The target was a response regulatory domain-containing protein.

Target sequence: MAKVMVVDDAYSDLQVMESILRSAGHEVVTYLDGEHLEEKIVVERPDVLLLDIVMPKRNGFDVLRGLRKDQRTKQTHVVVVSSKNQESDRLWGLKQGADEYLPKPFTAEQLLTAVRRFAR

Starting nanobody, numbered sequentially along the chain: DVQLVESGGGLVQAGGSLRLSCAASGFTVNSYLMYWGRQAPGKGREWVSGISRGGFFTAYASSVKGRFTISRDNAKNTLYLQMNNLKPEDTALYYCAKDLEGGFSGDDYWGQGTQVTVSS

The two are predicted to dock like this:
């Protein structure tokens, strides 16, 4: 089982993901924004971060880029979760260093499969 | 020292296939985002395809999707690009690259390249 950090500014999406992950026996911590995410990662030490890139205040790709430049968080496993599903969106996520891309809408099985790839 | 050595280029007729190889040394390919780029004469560099460090996530430029396949062999520390149904517009110097800082930047390490020439 894994410790999963979920960052998504849509509260309903956070609750859906949290429910699915907790029901599968994962430990879950959630945040509504990407503010100070590097420090939160250092404290929480998640096995995987689920990061929504569509957020009104901050582009999630900018958040991801920041994580990859910080020595403390550059190795953190990141699954990008996004309602954008064009090939150009997938390309941009890959370029920013995402380990996986999970388009919305997703099934519970798709979410759990993505998380299991980065569980210990 | 980091080195990337591309091979497998050559002259091929339209509709043909080539497989490019990129032998890496000085680092392990599965620890980094790796990608192929190309540069046609008189044009800027074009990103072609990339693969995430875990290998679970690949992306392709729209001009090559469905025709090209990126892969890697971790045991041989080698990145591949299978190119099928080649077109004259695929003529370019092809190079592989290692992402240095998470996200494609001017600081990425690149190989010297291998020439692909597709005749009509």
């Amino acid at each position: 089982m894994a410790k999963v950090m979920v960052v998504d500014d849509a509260y309903s999406d956070l609750q859906v993901m949290e429910s699915i992950l907790r029901s599968a026996g994962h430990e879950v911590v959630t945040y509504l924004d990407g503010e100070h995410l590097e420090e939160k990662i250092v404290v929480e030490r998640p096995d995987v971060l689920l990061l929504d890139i569509v957020m009104p205040k901050r582009n999630g790709f900018d958040v991801l880029r920041g994580l990859r430049k910080d020595q403390r968080t550059k190795q953190t496993h990141v699954v990008v979760v996004s309602s954008k599903n064009q090939e150009s969106d997938r390309l941009w996520g890959l370029k920013q260093g995402a380990d996986e891309y999970l388009p919305k809408p997703f099934t519970a099985e798709q979410l759990l499969t993505a998380v299991r790839r980065f569980a210990r | 020292d980091v080195q990337l050595v591309e091979s497998g280029g050559g002259l091929v007729q339209a509709g043909g296939s080539l497989r490019l190889s990129c032998a890496a040394s000085g680092f392990t390919v599965n620890s980094y985002l790796m990608y192929w780029g190309r540069q046609a004469p008189g044009k800027g560099r074009e990103w072609v395809s990339g693969i995430s460090r875990g290998g679970f996530f690949t992306a392709y430029a729209s001009s090559v999707k469905g025709r090209f396949t990126i892969s890697r062999d971790n045991a041989k520390n080698t990145l591949y690009l299978q190119m099928n149904n080649l077109k004259p517009e695929d003529t370019a110097l092809y190079y592989c690259a290692k992402d240095l800082e998470g996200g494609f930047s001017g600081d990425d390490y690149w190989g010297q390249g291998t020439q692909v020439t597709v005749s009509s």

All structures and binding outcomes described here were computed, and none was measured.

The first mutant combined F57->W in CDR2 with G102->Y in CDR3. The binder's F57 lay against target residues R90, G93, L94 and A98 through Y101, while G102 only grazed the target's R68. The pair was expected to reduce affinity greatly, and no reliable complex emerged. Tryptophan may have been too bulky for that site, although this mutant could not separate the edits.

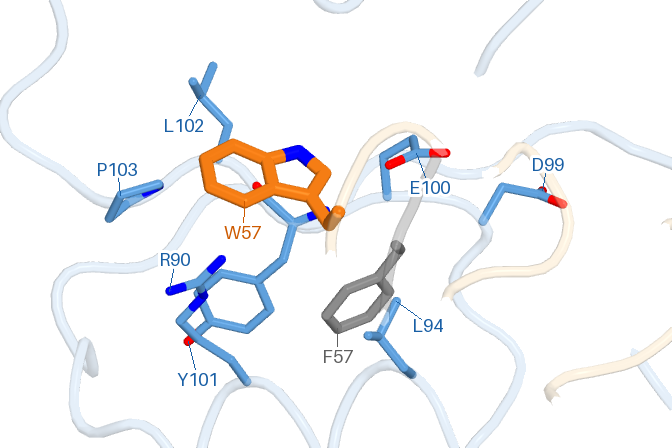
F57->W near target R90, L94 and D99 through P103, with the old side chain gray, the new one orange and target residues blue. The close-ups each come from a single predicted structure, whose polar contacts are dashed; the discussion ignores those that don't recur across predictions.

The second mutant paired F57->K, at the same site, with F104->Y in CDR3. F104 had rested on the target's K95, and their backbones shared a hydrogen bond. A large loss of affinity was expected. The binder could not be placed with confidence, plausibly because lysine brought a charge against the target's nonpolar L94 and A98, though the tyrosine may have contributed.

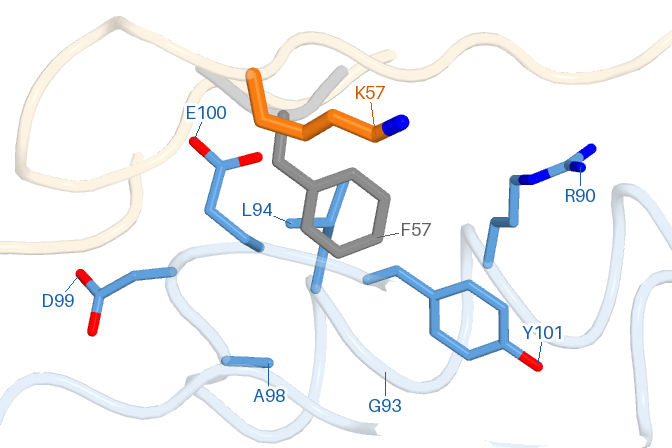
F57->K among target R90, G93, L94 and A98 through Y101.

Next came N30->S in CDR1 and F56->G in CDR2. N30 had no lasting contact with the target, whereas F56 leaned on the target's R117. Together the edits were expected to reduce affinity sharply, leaving no dependable pose. Losing the ring and loosening the backbone may have been costly in this setting, but neither edit was tested alone.

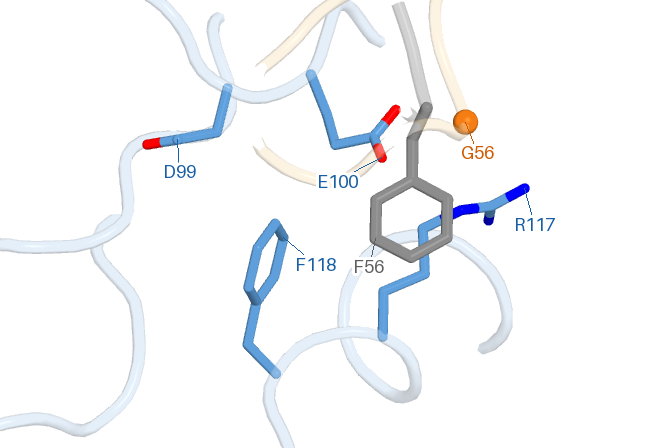
F56->G beside target D99, E100, R117 and F118.

F57->Y added just a hydroxyl to the ring that sat among target R90, L94 and Y101. This single edit was expected to reduce affinity greatly. No trustworthy contacts could be assigned, but the result suggested that the site had no room or no hydrogen-bond partner for a polar group at the ring's tip.

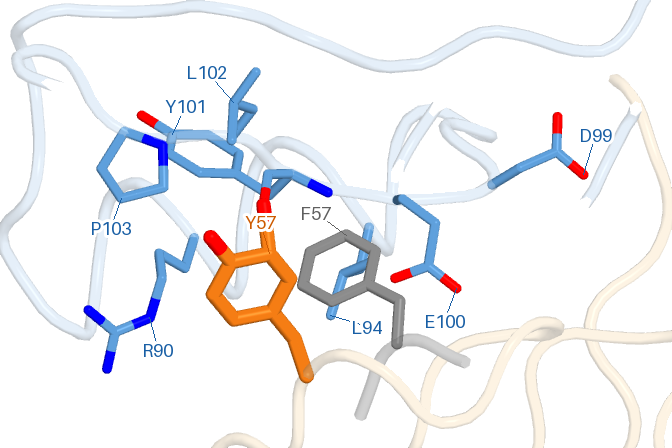
F57->Y near target R90, L94 and D99 through P103.

F56->Q and F57->S replaced both neighboring rings, one on target R117 and the other in the site around target L94, with polar side chains. Expected affinity fell far below that of the starting design, and the binding pose was uncertain. The likely cost was the nonpolar surface that the rings had buried.

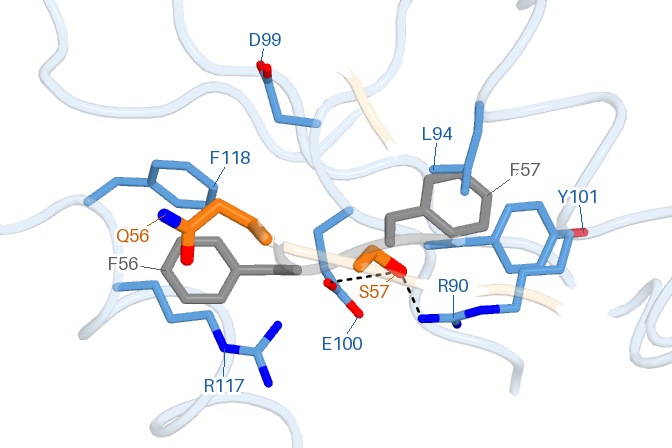
F57->S and F56->Q with target R90, L94, Y101, R117 and F118.

Another mutant changed the same rings, at target R117 and L94 respectively, through F56->G and F57->L. Affinity was expected to stay about the same, so the starting design remained the best design so far. L57 kept contact with target R90, L94, A98 and Y101, while G56 only brushed target D99, E100 and R117. The backbone of the binder's G54 gained a hydrogen bond to target R117. Leucine apparently preserved enough nonpolar packing, and the new bond may have offset the missing ring at 56.

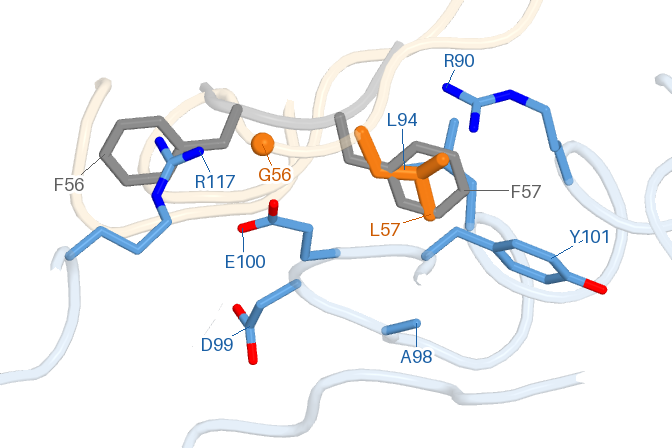
F57->L and F56->G with target R90, L94, A98 through Y101 and R117.

F57->L was then paired with F56->D, again replacing the rings that met target L94 and R117. This combination was expected to reduce affinity severely, and it yielded no credible complex. It differed from the preceding mutant only in having aspartate instead of glycine at 56. The acid may have been repelled by target D99 and E100, or the loop may have needed glycine's flexibility to accommodate L57.

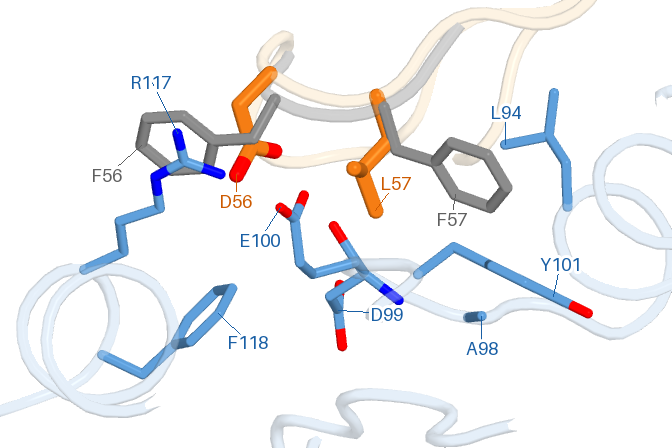
F57->L and F56->D laid onto the earlier design's pose, near target L94, D99, E100 and R117.

In CDR1, L33->E put an acid in place of a leucine that touched target L94. Little change in affinity was expected, and the edit was not kept. E33 still lay against L94, and the binder's Y35 gained contact with that target residue as A59 lost it. Glutamate's methylene groups probably supplied enough of the original packing.

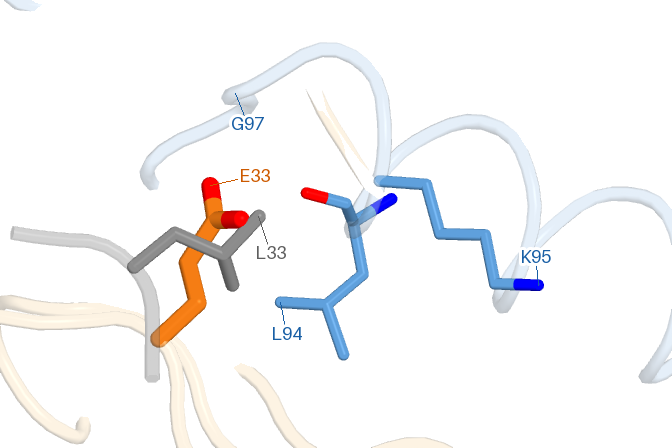
L33->E beside target L94, K95 and G97.

R53->Y replaced a CDR2 arginine that formed a salt bridge with target D99 and hydrogen bonds to target Q75 and the backbone of Q75 and T76. It also sat near the like charge of target R68. The edit was expected to reduce affinity greatly, with no well-defined pose remaining. Losing that polar network presumably outweighed any relief from charge repulsion.

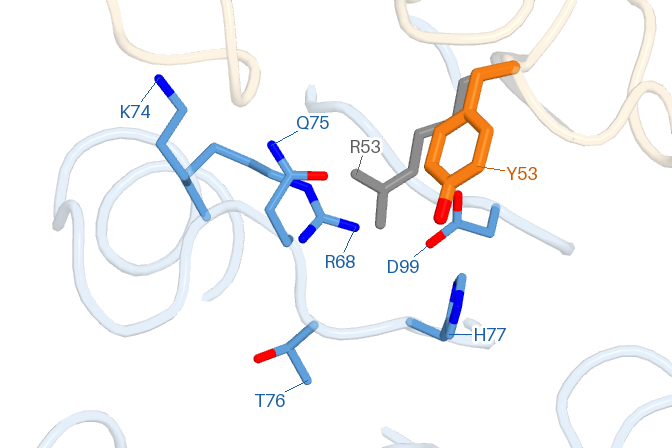
R53->Y laid onto the earlier design's pose, near target R68, K74 through H77 and D99.

F57->W returned alongside G102->D, altering the ring in the target's L94 site and the glycine that skimmed target R68. A steep drop in affinity was expected, and the new contacts could not be resolved. The edits were again confounded, but the result fitted the intolerance of a larger side chain suggested by F57->Y.

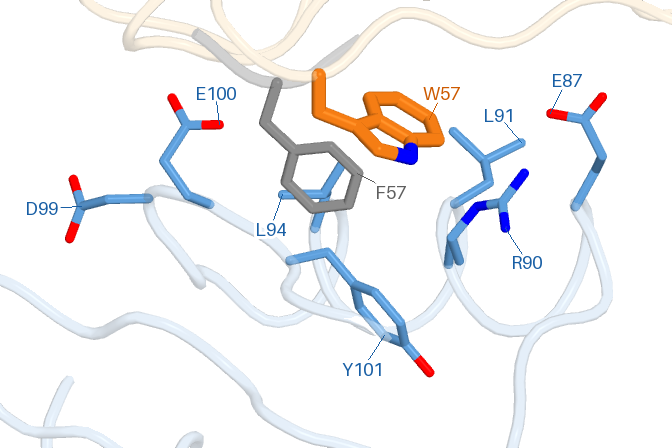
F57->W among target E87, R90, L91, L94 and D99 through Y101.

On its own, F56->S exchanged the ring on target R117 for a small polar group. It was expected to reduce affinity by a wide margin, and no reliable pose was found. An aromatic face can pack well against arginine, and serine probably lost that contact without the compensation seen when G56 accompanied L57.

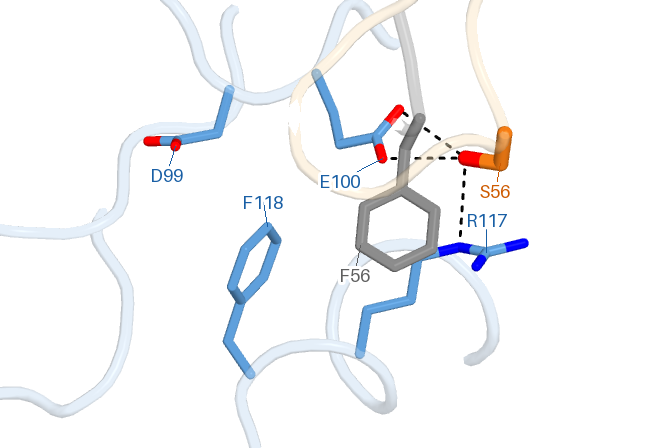
F56->S beside target D99, E100, R117 and F118.

The next mutant joined T58->D in CDR2 with E101->D in CDR3. T58 hydrogen-bonded through its backbone to target R90, and the binder's E101 scarcely reached target R68. These edits were expected to enhance affinity, and both entered the best design so far. D58 kept the backbone bond, while D101 formed a salt bridge with target K74. That bridge was a plausible source of the gain, but so was the added negative charge near target R90.

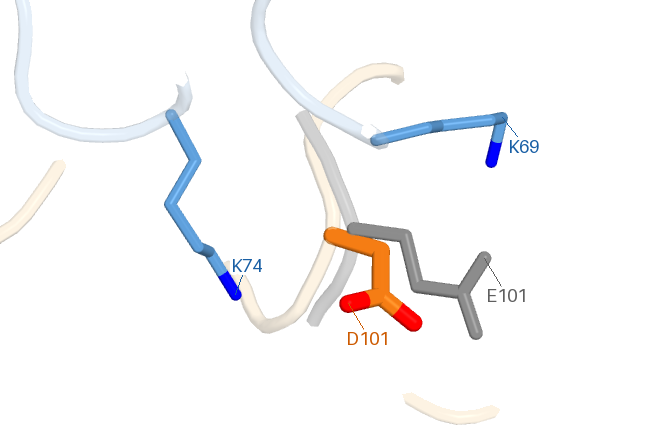
E101->D with target K69 and K74.

On that background, I51->M changed a CDR2 residue in only marginal contact with target L94. Enhanced affinity was expected, and M51 was carried forward. Methionine made equally little contact, and the binder's R53 stopped packing against target Q75, so the contacts did not explain the gain.

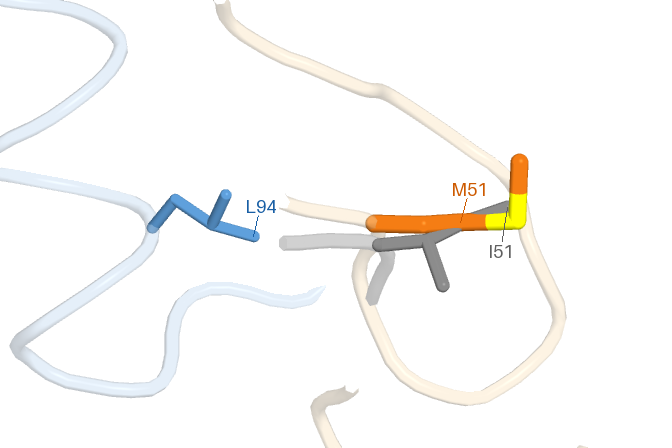
I51->M near target L94.

S52->R and F104->Q were tried together. S52 sat against target D99 and hydrogen-bonded to its backbone, while F104 by then lay on target R68, Q96 and G97. Relative to the best design so far, the pair was expected to reduce affinity greatly. No convincing complex was obtained. Arginine may have crowded a space suited to serine, and glutamine may have surrendered aromatic packing, with either sufficient to explain the loss.

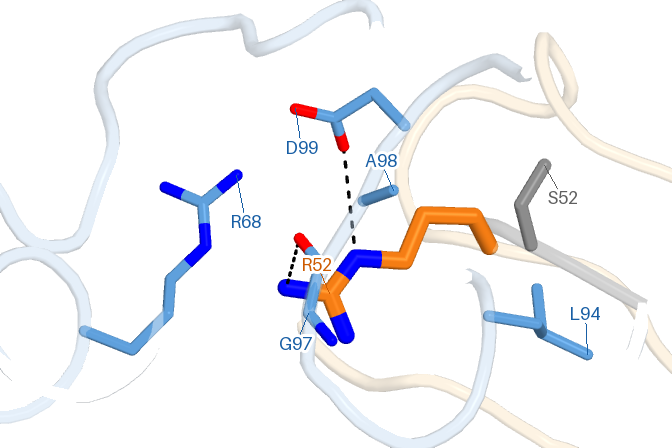
S52->R among target R68, L94, G97, A98 and D99.

G102->Y was then made alone, at a glycine that now lightly touched target G97. It was expected to enhance affinity and joined the best design so far. Y102 settled against target R68, Q96 and G97. The binder's F104 gained packing on target R65 and K69, as did Y60 on target E87. The ring probably covered surface that glycine had left open. This also pointed to F57->W as the liability in the first mutant, although the backgrounds differed.

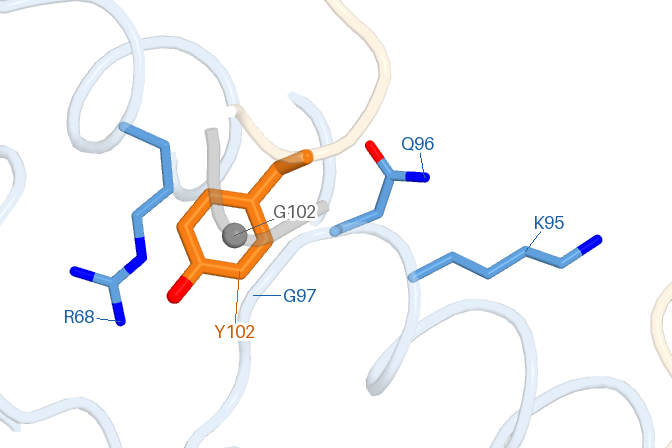
G102->Y beside target R68, K95, Q96 and G97.

A59->F enlarged a CDR2 alanine that nestled against target R90 and L91. A large reduction in affinity was expected, and the edit was dropped. The binder had no dependable placement, most likely because a phenyl ring could not fit where a methyl group already met the target's helix.

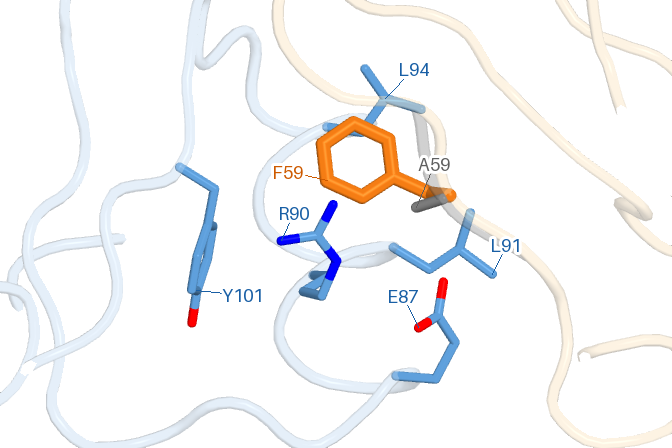
A59->F laid onto the earlier design's pose, near target E87, R90, L91, L94 and Y101.

The best design overall carried I51->M, T58->D, E101->D and G102->Y. Together these edits were expected to enhance affinity greatly over the starting design, and the interface was modelled with confidence.

Final sequence: DVQLVESGGGLVQAGGSLRLSCAASGFTVNSYLMYWGRQAPGKGREWVSGMSRGGFFDAYASSVKGRFTISRDNAKNTLYLQMNNLKPEDTALYYCAKDLDYGFSGDDYWGQGTQVTVSS

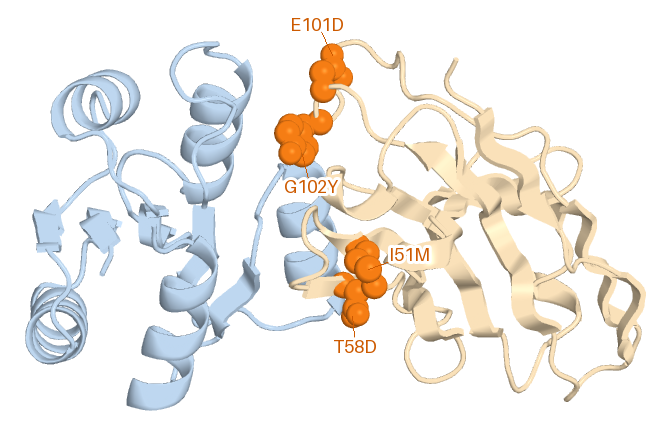
The whole final complex, with the target pale blue, the binder pale orange and side chains that differ from the start as orange spheres.

The predictions favored a binder anchored through CDR2. Position 57 called for a moderately sized nonpolar side chain against target R90, L94, A98 and Y101, and position 56 for phenylalanine on target R117 and F118. The only tested alternative that matched the two phenylalanines was G56 with L57. Arginine was favored at 53 to engage target D99, Q75 and T76, with a small residue at 59 and probably at 52, where serine bonded to the target's backbone.

In CDR3, the predictions favored tyrosine at 102 over target R68, Q96 and G97, with F104 packing nearby. They also favored M51 and the aspartates at 58 and 101 as a pair, while position 33 accepted either leucine or glutamate. The binder's framework contributed W47 against target L91 and K95, and Y60 and K65 against target E87, though these positions were never varied. The changes predicted to be worth avoiding were polar or larger groups at 57, serine or aspartate at 56, loss of the arginine at 53, and bulk at 59 and possibly 52.